The target is the pentatricopeptide repeat-containing protein from Phaseolus angularis, possibly one domain of it.

Target sequence: MRVSVTVRGVVRGRGYHGRWSVESECQGKAKGNASSWNSLLRMHSTHGLPQSVLRCFASFLNSGHSPDQFTFAITLSACAKLHNVELGRAVHCCIIKRGLQSASFCHGALIHLYANSYSLTSARTLFDAAPSPHLHPVSWTSLISGYVQAGLPQQALHVFDKIRTTVSPASFPLLDPVALVFKFFMN

Starting binder, a 67-residue minibinder: MENMTREEKRDYLVEQWSIFYGDDPEEIYQQLAVISLGAEPDEKLTLRETFSRFTDEQLDVYVKGFL

Computed backbone of the complex, before any changes:
């Protein structure tokens, strides 16, 4: 599957900023390196414009510059906001082809996408495959939240306990993990 | 290597979280406030309010994850 094809198919029908304005802005302001392109992606993301993020990402891919982990993380966040897990899977393939699957921002963004898209098996597989002590905070918070929202409190507790033993107990509330899950379900 | 003050760490996290994950109050509650602070469901905390309540160790864990 090719990301450029899928992104173009998704973005074509939206028209948030009109075709020429998005392409002109990306071309005129982001002819430089990956950092310049990431600045444009960040701008669209902070303005709540996920479709503009995707259009800018497609232009970035055509520029000849290589995306980095931050490029992919912002793009995956846009996929999650649009509830477009299929486009997110295409971006995931691009991450793998570039050897970035272990980069902390990519890892966290992929888990966030899959957990928020009810693909909890995929999210858990990614979480378990990266036993690094530098796990991105979104990796474990997204997975825990996803399990709670899916009504799977035992799985949420298992992730919570794993993080408590590998990160720092002082980084979490003093509440009992059972009480924490109970709070989620009683409210 | 960053020698950041507590205030600088908080402001850094607010900016990074907003860029990559947004500032929707329900997501903040479900992904940060309840898990890290034990916040109640009726506490509508912003990113800044949430990270302002973090201990120094919590701030360090989250800052390290964004580096």
């Amino acid at each position: 599957m090719r990301v450029s094809v899928t992104v173009r198919g998704v973005v074509r029908g939206r028209g948030y900023h009109g075709r020429w304005s998005v392409e002109s802005e990306c071309q005129g302001k982001a002819k430089g390196n990956a950092s310049s392109w990431n600045s444009l992606l960040r701008m669209h993301s902070t303005h709540g414009l996920p479709q503009s993020v995707l259009r800018c990402f497609a232009s970035f891919l055509n520029s000849g510059h290589s995306p980095d982990q931050f490029t992919f993380a912002i793009t995956l966040s846009a996929c999650a906001k649009l509830h477009n897990v299929e486009l997110g899977r295409a971006v995931h393939c691009c991450i793998i082809k570039r050897g970035l699957q272990s980069a902390s921002f990519c890892h966290g963004a992929l888990i966030h996408l899959y957990a928020n898209s009810y693909s909890l098996t995929s999210a858990r597989t990614l979480f378990d495959a990266a036993p690094s002590p530098h796990l991105h905070p979104v990796s474990w918070t997204s997975l825990i939240s996803g399990y709670v929202q899916a009504g799977l409190p035992q799985q949420a507790l298992h992730v919570f306990d794993k993080i408590r033993t590998t990160v720092s107990p002082a980084s979490f509330p003093l509440l009992d993990p059972v009480a924490l899950v109970f709070k989620f379900f009683m409210n | 290597m960053e020698n950041m003050t507590r205030e600088e760490k908080r402001d850094y996290l607010v900016e990074q979280w907003s860029i990559f994950y947004g500032d929707d109050p329900e997501e903040i509650y479900q992904q940060l406030a309840v898990i890290s602070l034990g916040a109640e469901p009726d506490e509508k905390l912003t990113l800044r309010e949430t990270f302002s309540r973090f201990t120094d160790e919590q701030l360090d864990v989250y800052v390290k994850g964004f580096l």

Every structure and binding effect described here is computed; nothing has been measured.

The first design makes two changes to the starting binder, Y21H and I35N. With the starting binder as the baseline, the pair is predicted to lower affinity for the target by a wide margin. In the baseline, binder Tyr21 sits on helix 1, packs against the target's His112, His136 and Val138, and hydrogen-bonds to His136. Binder Ile35, in the loop after helix 2, packs on the target's Thr141 and Ile144. With His21 and Asn35 the model no longer settles on a reliable placement, so there are no new contacts to read. A likely reason is that both changes give up nonpolar surface, though their shares can't be separated. The baseline stays as it is.

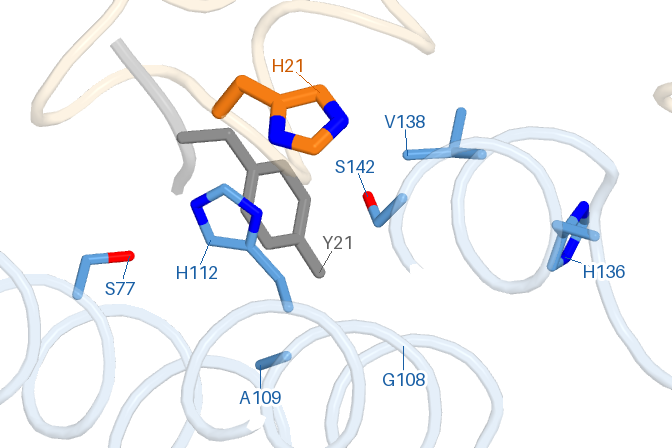
Close-up of Y21H, with the old side chain gray, the new one orange and target residues including His112, His136 and Val138 blue. Dashes in these pictures mark polar contacts in a single prediction; the discussion ignores those that don't recur across predictions.

The next design carries Q31N on helix 2, L37W in the following loop and V61F on helix 4. For this variant, the predicted binding affinity improves. Gln31 had only loose contacts, and Asn31 now hydrogen-bonds to the target's Ser145. Residue 37 stays at the margin, moving from slight contact with the target's Pro173 to slight contact with Leu175. Val61 touched the target lightly, while Phe61 packs on Trp140, Val167, Phe172, Pro173 and Leu174. The binder also shifts, and on helix 1 Glu15 (through its backbone) and Ser18 gain hydrogen bonds to the target's Arg42. The larger aromatic ring at 61 probably suits this nonpolar patch, but the three changes arrive together and share the credit. This design becomes the baseline.

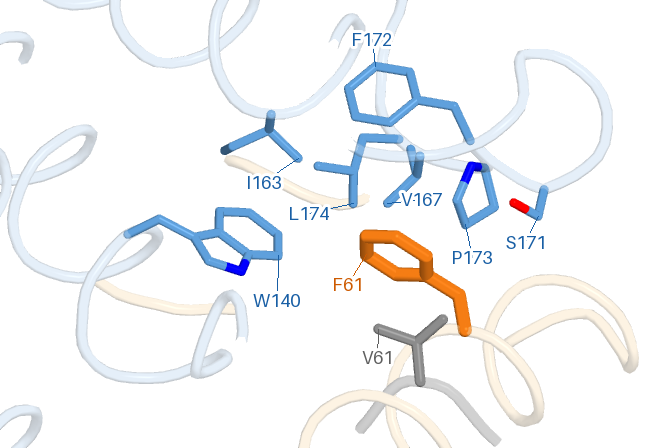
Close-up of V61F, with the target's Trp140, Val167, Phe172, Pro173 and Leu174 among the residues drawn.

On that baseline, the next design makes E27L on helix 2 and F61L on helix 4. The binder with both changes should, by prediction, bind the target less avidly than the baseline. Glu27 had formed a salt bridge with the target's Lys81 and a hydrogen bond to His112; Leu27 only grazes Asn116. Phe61's broad packing shrinks to a light touch on Ser171. The helix 1 hydrogen bonds to Arg42 go too. Leucine can't form a salt bridge, which plausibly accounts for part of the loss, and the smaller side chain at 61 may account for more. The baseline is kept.

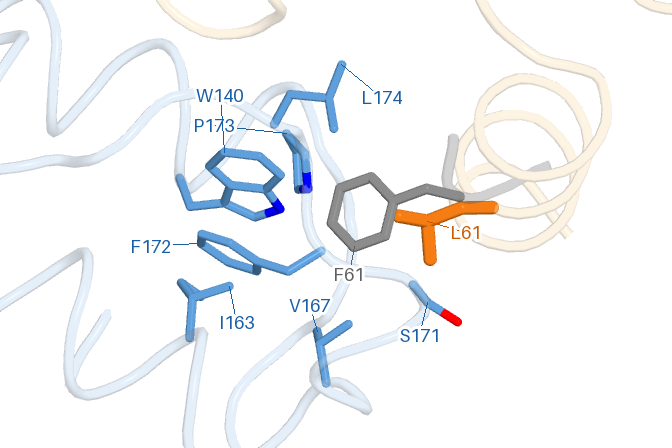
Close-up of F61L, with the target's Trp140, Val167, Ser171, Phe172 and Leu174 among the residues drawn.

F20K on helix 1, E27D on helix 2 and F66M on helix 4 come next, as one design. There is reason to expect that these changes make binding to the target much weaker. In the baseline, Phe20 packs on the target's Phe105, Ala109, His136 and Val138, and its backbone hydrogen-bonds to Ser77. Glu27 holds its salt bridge with Lys81, and Phe66 packs on Phe105, His136 and Pro137. The variant has no placement the model is sure of. Lysine would put a charge among mostly nonpolar neighbors, a plausible contributor, but the other two changes may matter as well. The baseline is unchanged.

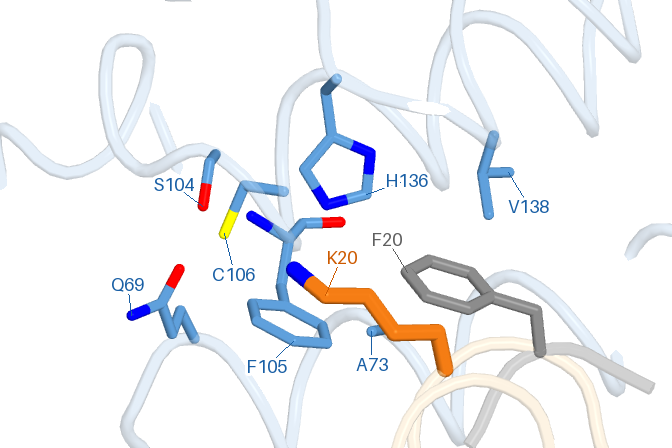
Close-up of F20K, the variant laid onto the earlier design's pose, with the target's Ala73, Phe105, His136 and Val138 among the residues drawn.

The next design pairs S36L, in the loop after helix 2, with F61M on helix 4. Predicted binding strength for this variant seems far lower than for the baseline. Ser36 had brushed the target's Leu175; Leu36 packs on Trp140 instead. Met61 gives up the wide contact Phe61 made and packs only on Ser171. Some contacts are gained, including a salt bridge from binder Glu15 to the target's Arg42, yet they don't rescue the design. Methionine is nonpolar but lacks an aromatic ring, which may be why it replaces phenylalanine poorly here. The baseline stands.

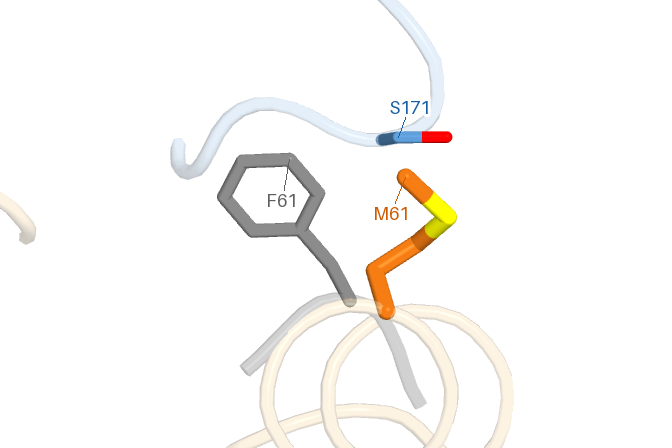
Close-up of F61M, the old binder laid onto the new pose, with the target's Ser171 drawn.

E27S, S36L and F66L follow together. Measured against the baseline, this set is predicted to lower affinity for the target heavily. Ser27 makes no steady contact where Glu27 had reached Lys81 and His112. Leu36 packs on the target's Trp140 and Thr141. Leu66 still reaches Phe105 and His136 but loses Pro137. The binder shifts, and Phe61, though unchanged, no longer packs on Trp140. Losing the negative charge opposite Lys81 is one plausible cause among three changes. The baseline is kept.

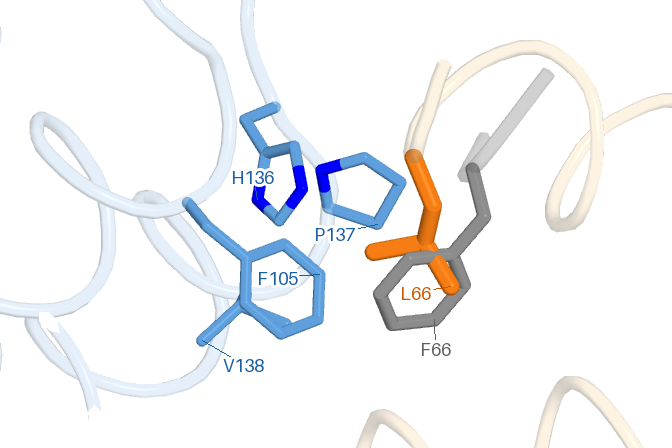
Close-up of F66L, with the target's Phe105, His136, Pro137 and Val138 drawn.

The next design has a single change, F61V, which restores the starting residue on helix 4. For this variant, the predicted binding affinity declines sharply. Val61 only skims Ser171, and the packing on the target's Trp140, Val167, Phe172, Pro173 and Leu174 is gone. Binder Tyr62 also leaves Trp140, and Phe66 leaves Pro137. With nothing else altered, the loss traces to position 61, where valine is probably too small to cover the patch. The baseline still has Phe61.

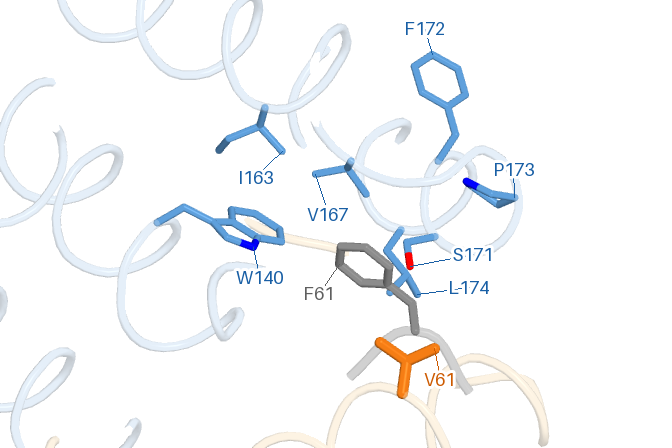
Close-up of F61V, with the target's Trp140, Val167, Ser171, Phe172 and Leu174 among the residues drawn.

Q30R on helix 2 and E40R in the loop are made together next. The binder with these changes should, by prediction, bind the target more avidly than the baseline. Gln30 had used its backbone to hydrogen-bond to the target's Ser145; Arg30 hydrogen-bonds to Gln149 and packs on it. At position 40 the salt bridge with the target's Lys183 is lost, and Arg40 stays only loosely nearby. Binder Ile35 gains packing on Trp140. Arginine's longer side chain may help at 30, but the gain despite the lost salt bridge isn't fully explained. This design is the new baseline.

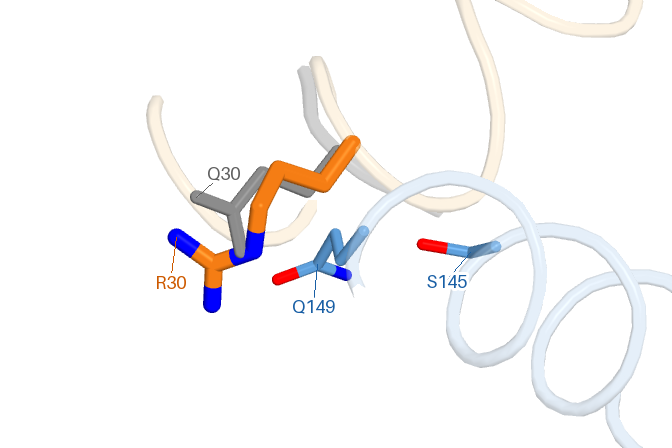
Close-up of Q30R, with the target's Ser145 and Gln149 drawn.

R30Q and N31D, neighbors on helix 2, are tried together. There is reason to expect that they make binding to the target much weaker. Gln30 touches the target's Ser145 and Gln149 only lightly, without Arg30's hydrogen bond. Asp31 keeps the hydrogen bond to Ser145 that Asn31 made. Elsewhere, Ile35 leaves Thr141, and the backbone hydrogen bond from binder Ala39 to Lys183 disappears. The shorter side chain at 30 may be part of the cause, but the new negative charge at 31 can't be ruled out. The baseline retains Arg30 and Asn31.

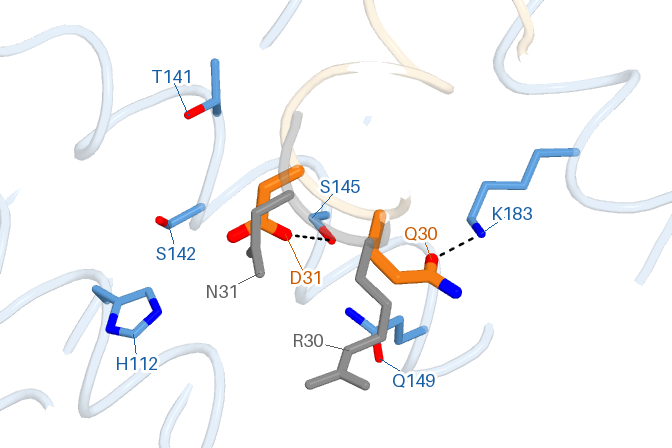
Close-up of R30Q and N31D, with the target's Ser145, Gln149 and Lys183 among the residues drawn.

The next change is K44N, alone, in the loop before helix 3. Predicted binding strength for this variant seems higher than for the baseline. Neither Lys44 nor Asn44 has a steady contact with the target. Tyr21 regains packing on His112, the Asn31 backbone hydrogen-bonds to Ser145, and Ala33 packs on Phe184, while Arg30 loses its hydrogen bond to Gln149 and Gln58 lets go of Pro173. These mixed shifts don't explain the gain. K44N is carried forward in the new baseline.

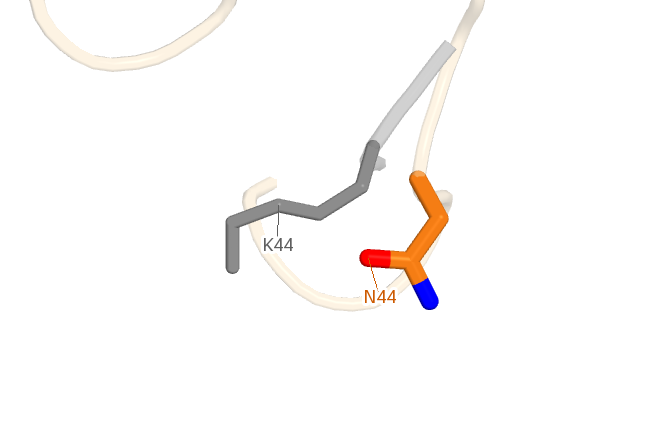
Close-up of K44N, where no target residue is close enough to be drawn.

A33R, in the loop after helix 2, is also made alone. Against the baseline, it is predicted to lower affinity for the target. Arg33 packs on the target's Phe184, just as Ala33 did. The Phe20 backbone gains a hydrogen bond to Ser77, while the Ala39 backbone loses its bond to Lys183. The site may have little room for a long, charged side chain, though the contacts alone don't settle it. Ala33 stays in the baseline.

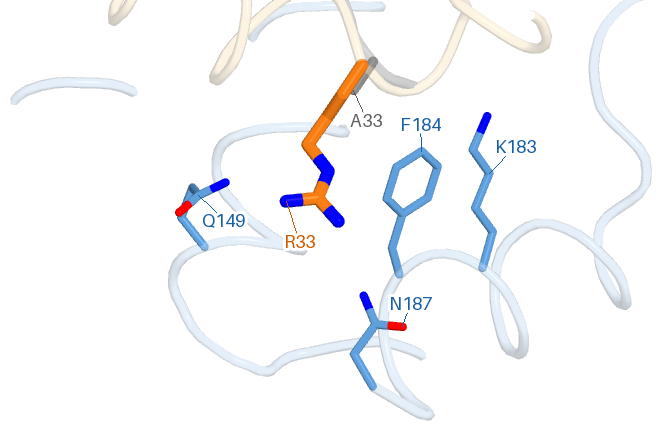
Close-up of A33R, with the target's Gln149, Lys183, Phe184 and Asn187 drawn.

A33R returns, this time with N31L on helix 2. For this variant, too, the predicted binding affinity declines. Leu31 packs on the target's Thr141 but lacks the backbone hydrogen bond to Ser145 seen with Asn31. Arg33 packs on Phe184 and hydrogen-bonds to the backbone of Lys183, and even so the design falls short. Since A33R is unfavorable by itself, it may explain much of the drop; what N31L adds is unclear. The baseline stays put.

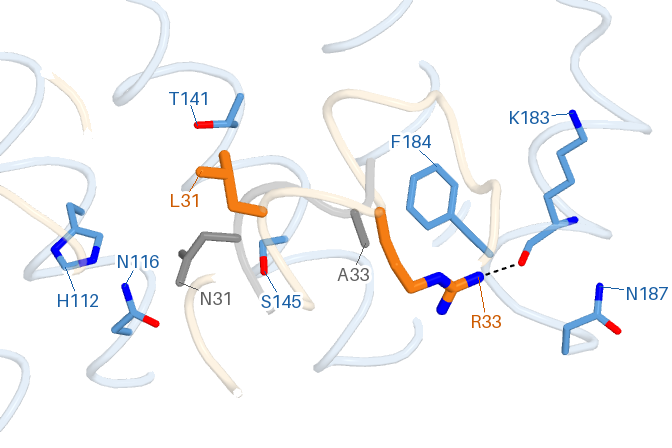
Close-up of N31L and A33R, with the target's Thr141, Ser145, Lys183 and Phe184 among the residues drawn.

T50D on helix 3 and Q58E on helix 4 form the next design. The binder with both should, by prediction, bind the target far less avidly than the baseline. Neither Thr50 nor Gln58 has a steady contact in the baseline, and the variant gives no dependable placement. The contacts therefore offer no explanation. Both changes add negative charge, which may be involved, but neither is tested alone. The baseline is unchanged.

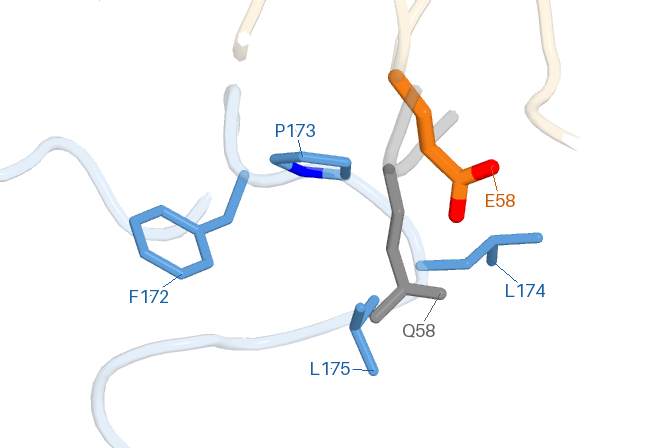
Close-up of Q58E, with the target's Phe172, Pro173, Leu174 and Leu175 drawn.

Next come F20H and Y21F on helix 1 with Y29L on helix 2. There is reason to expect that the three make binding to the target much weaker. In the baseline, Phe20 packs on the target's Ala73, Phe105, Ala109 and Val138, Tyr21 on His112, and Tyr29 on Lys183. The variant docks differently: His20 meets Phe185, Phe21 packs on Val138, Thr141, Val181 and Phe185, and Leu29 rests on Val178. Histidine is smaller and more polar than phenylalanine, so it may anchor helix 1 less well, but no single change can be blamed. The baseline is kept.

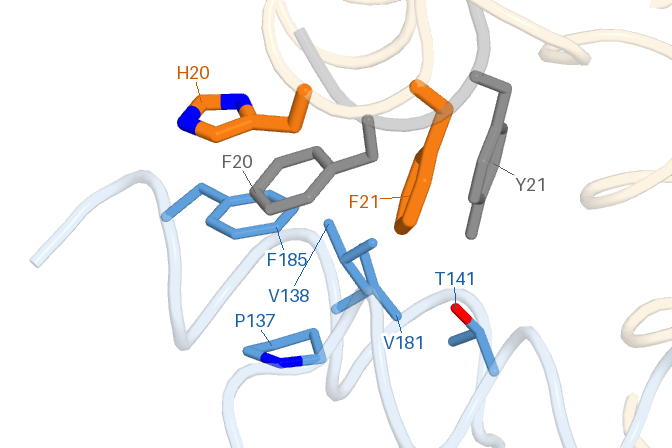
Close-up of F20H and Y21F, the old binder laid onto the new pose, with the target's Pro137, Val138, Thr141, Val181 and Phe185 drawn.

The last design combines R30Q on helix 2, I35Y in the loop and F66V on helix 4. Predicted binding strength for this variant seems far lower than for the baseline. Gln30 hydrogen-bonds to the target's Gln149 but no longer packs on it. Tyr35 keeps Trp140 and Thr141 and adds Leu175 and Leu180. Val66 holds Phe105 and His136 but loses Pro137 and Val138. The smaller side chain at 66 is a plausible weak point, since Tyr35 gains contacts, yet the changes remain entangled. The baseline stands.

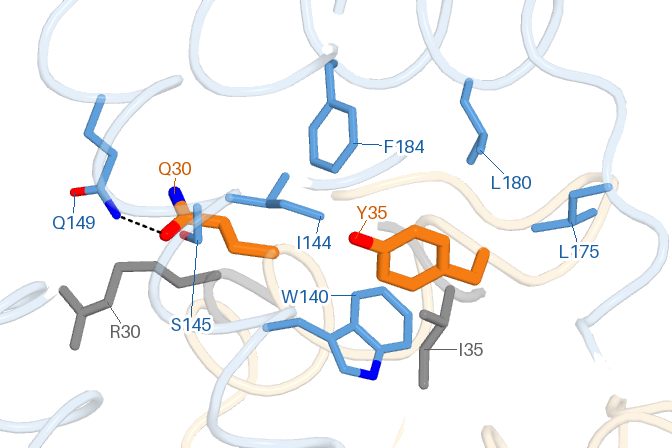
Close-up of R30Q and I35Y, with the target's Trp140, Gln149, Leu175 and Leu180 among the residues drawn.

The best design overall is therefore the one that adds K44N to the earlier gains. It carries Q30R, Q31N, L37W, E40R, K44N and V61F, and its predicted binding is far stronger than the starting binder's.

Final binder: MENMTREEKRDYLVEQWSIFYGDDPEEIYRNLAVISWGARPDENLTLRETFSRFTDEQLDFYVKGFL

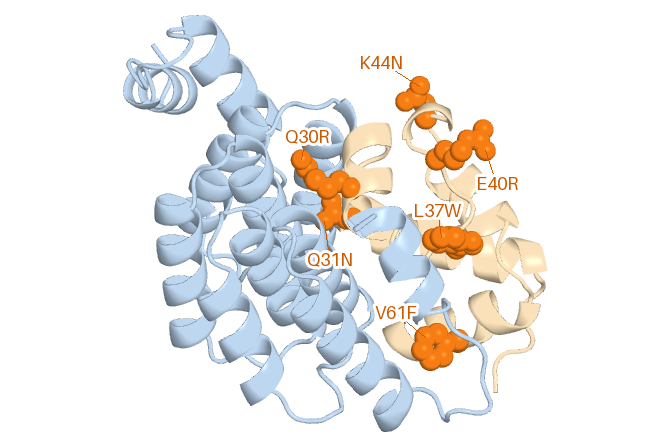
The whole final complex, with the target pale blue, the binder pale orange and the side chains that differ from the start shown as orange spheres.

Taken together, the predictions favor a binder that sets large nonpolar side chains against this target's helices. The clearest case is position 61, which wants phenylalanine against the target's Val167, Phe172 and Leu174: valine alone costs a great deal, and leucine and methionine appear only in weaker designs. Phe20 and Phe66, which meet around the target's Phe105 and Val138, also look worth keeping, as do Tyr21 and Ile35, though their replacements were always tested in company. Position 33 favors a small residue, since arginine there is unfavorable even alone.

Polar positions call for more caution. Arg30 beside the target's Gln149 and Asn31 beside Ser145 belong to the best design, and designs that replace them do worse, but always with other changes present. Glu27 is best left alone on the same terms, as is Ser36. Trp37, which packs on the target's Ala179 and Lys183 in the final model, came in with other changes, so its own value is unproven. Asn44 helps by itself without touching the target, a reminder that contacts don't tell the whole story. What the predictions advise against is shrinking the aromatic anchors, placing charged or more polar groups among them, and adding acidic residues at 50 and 58 together.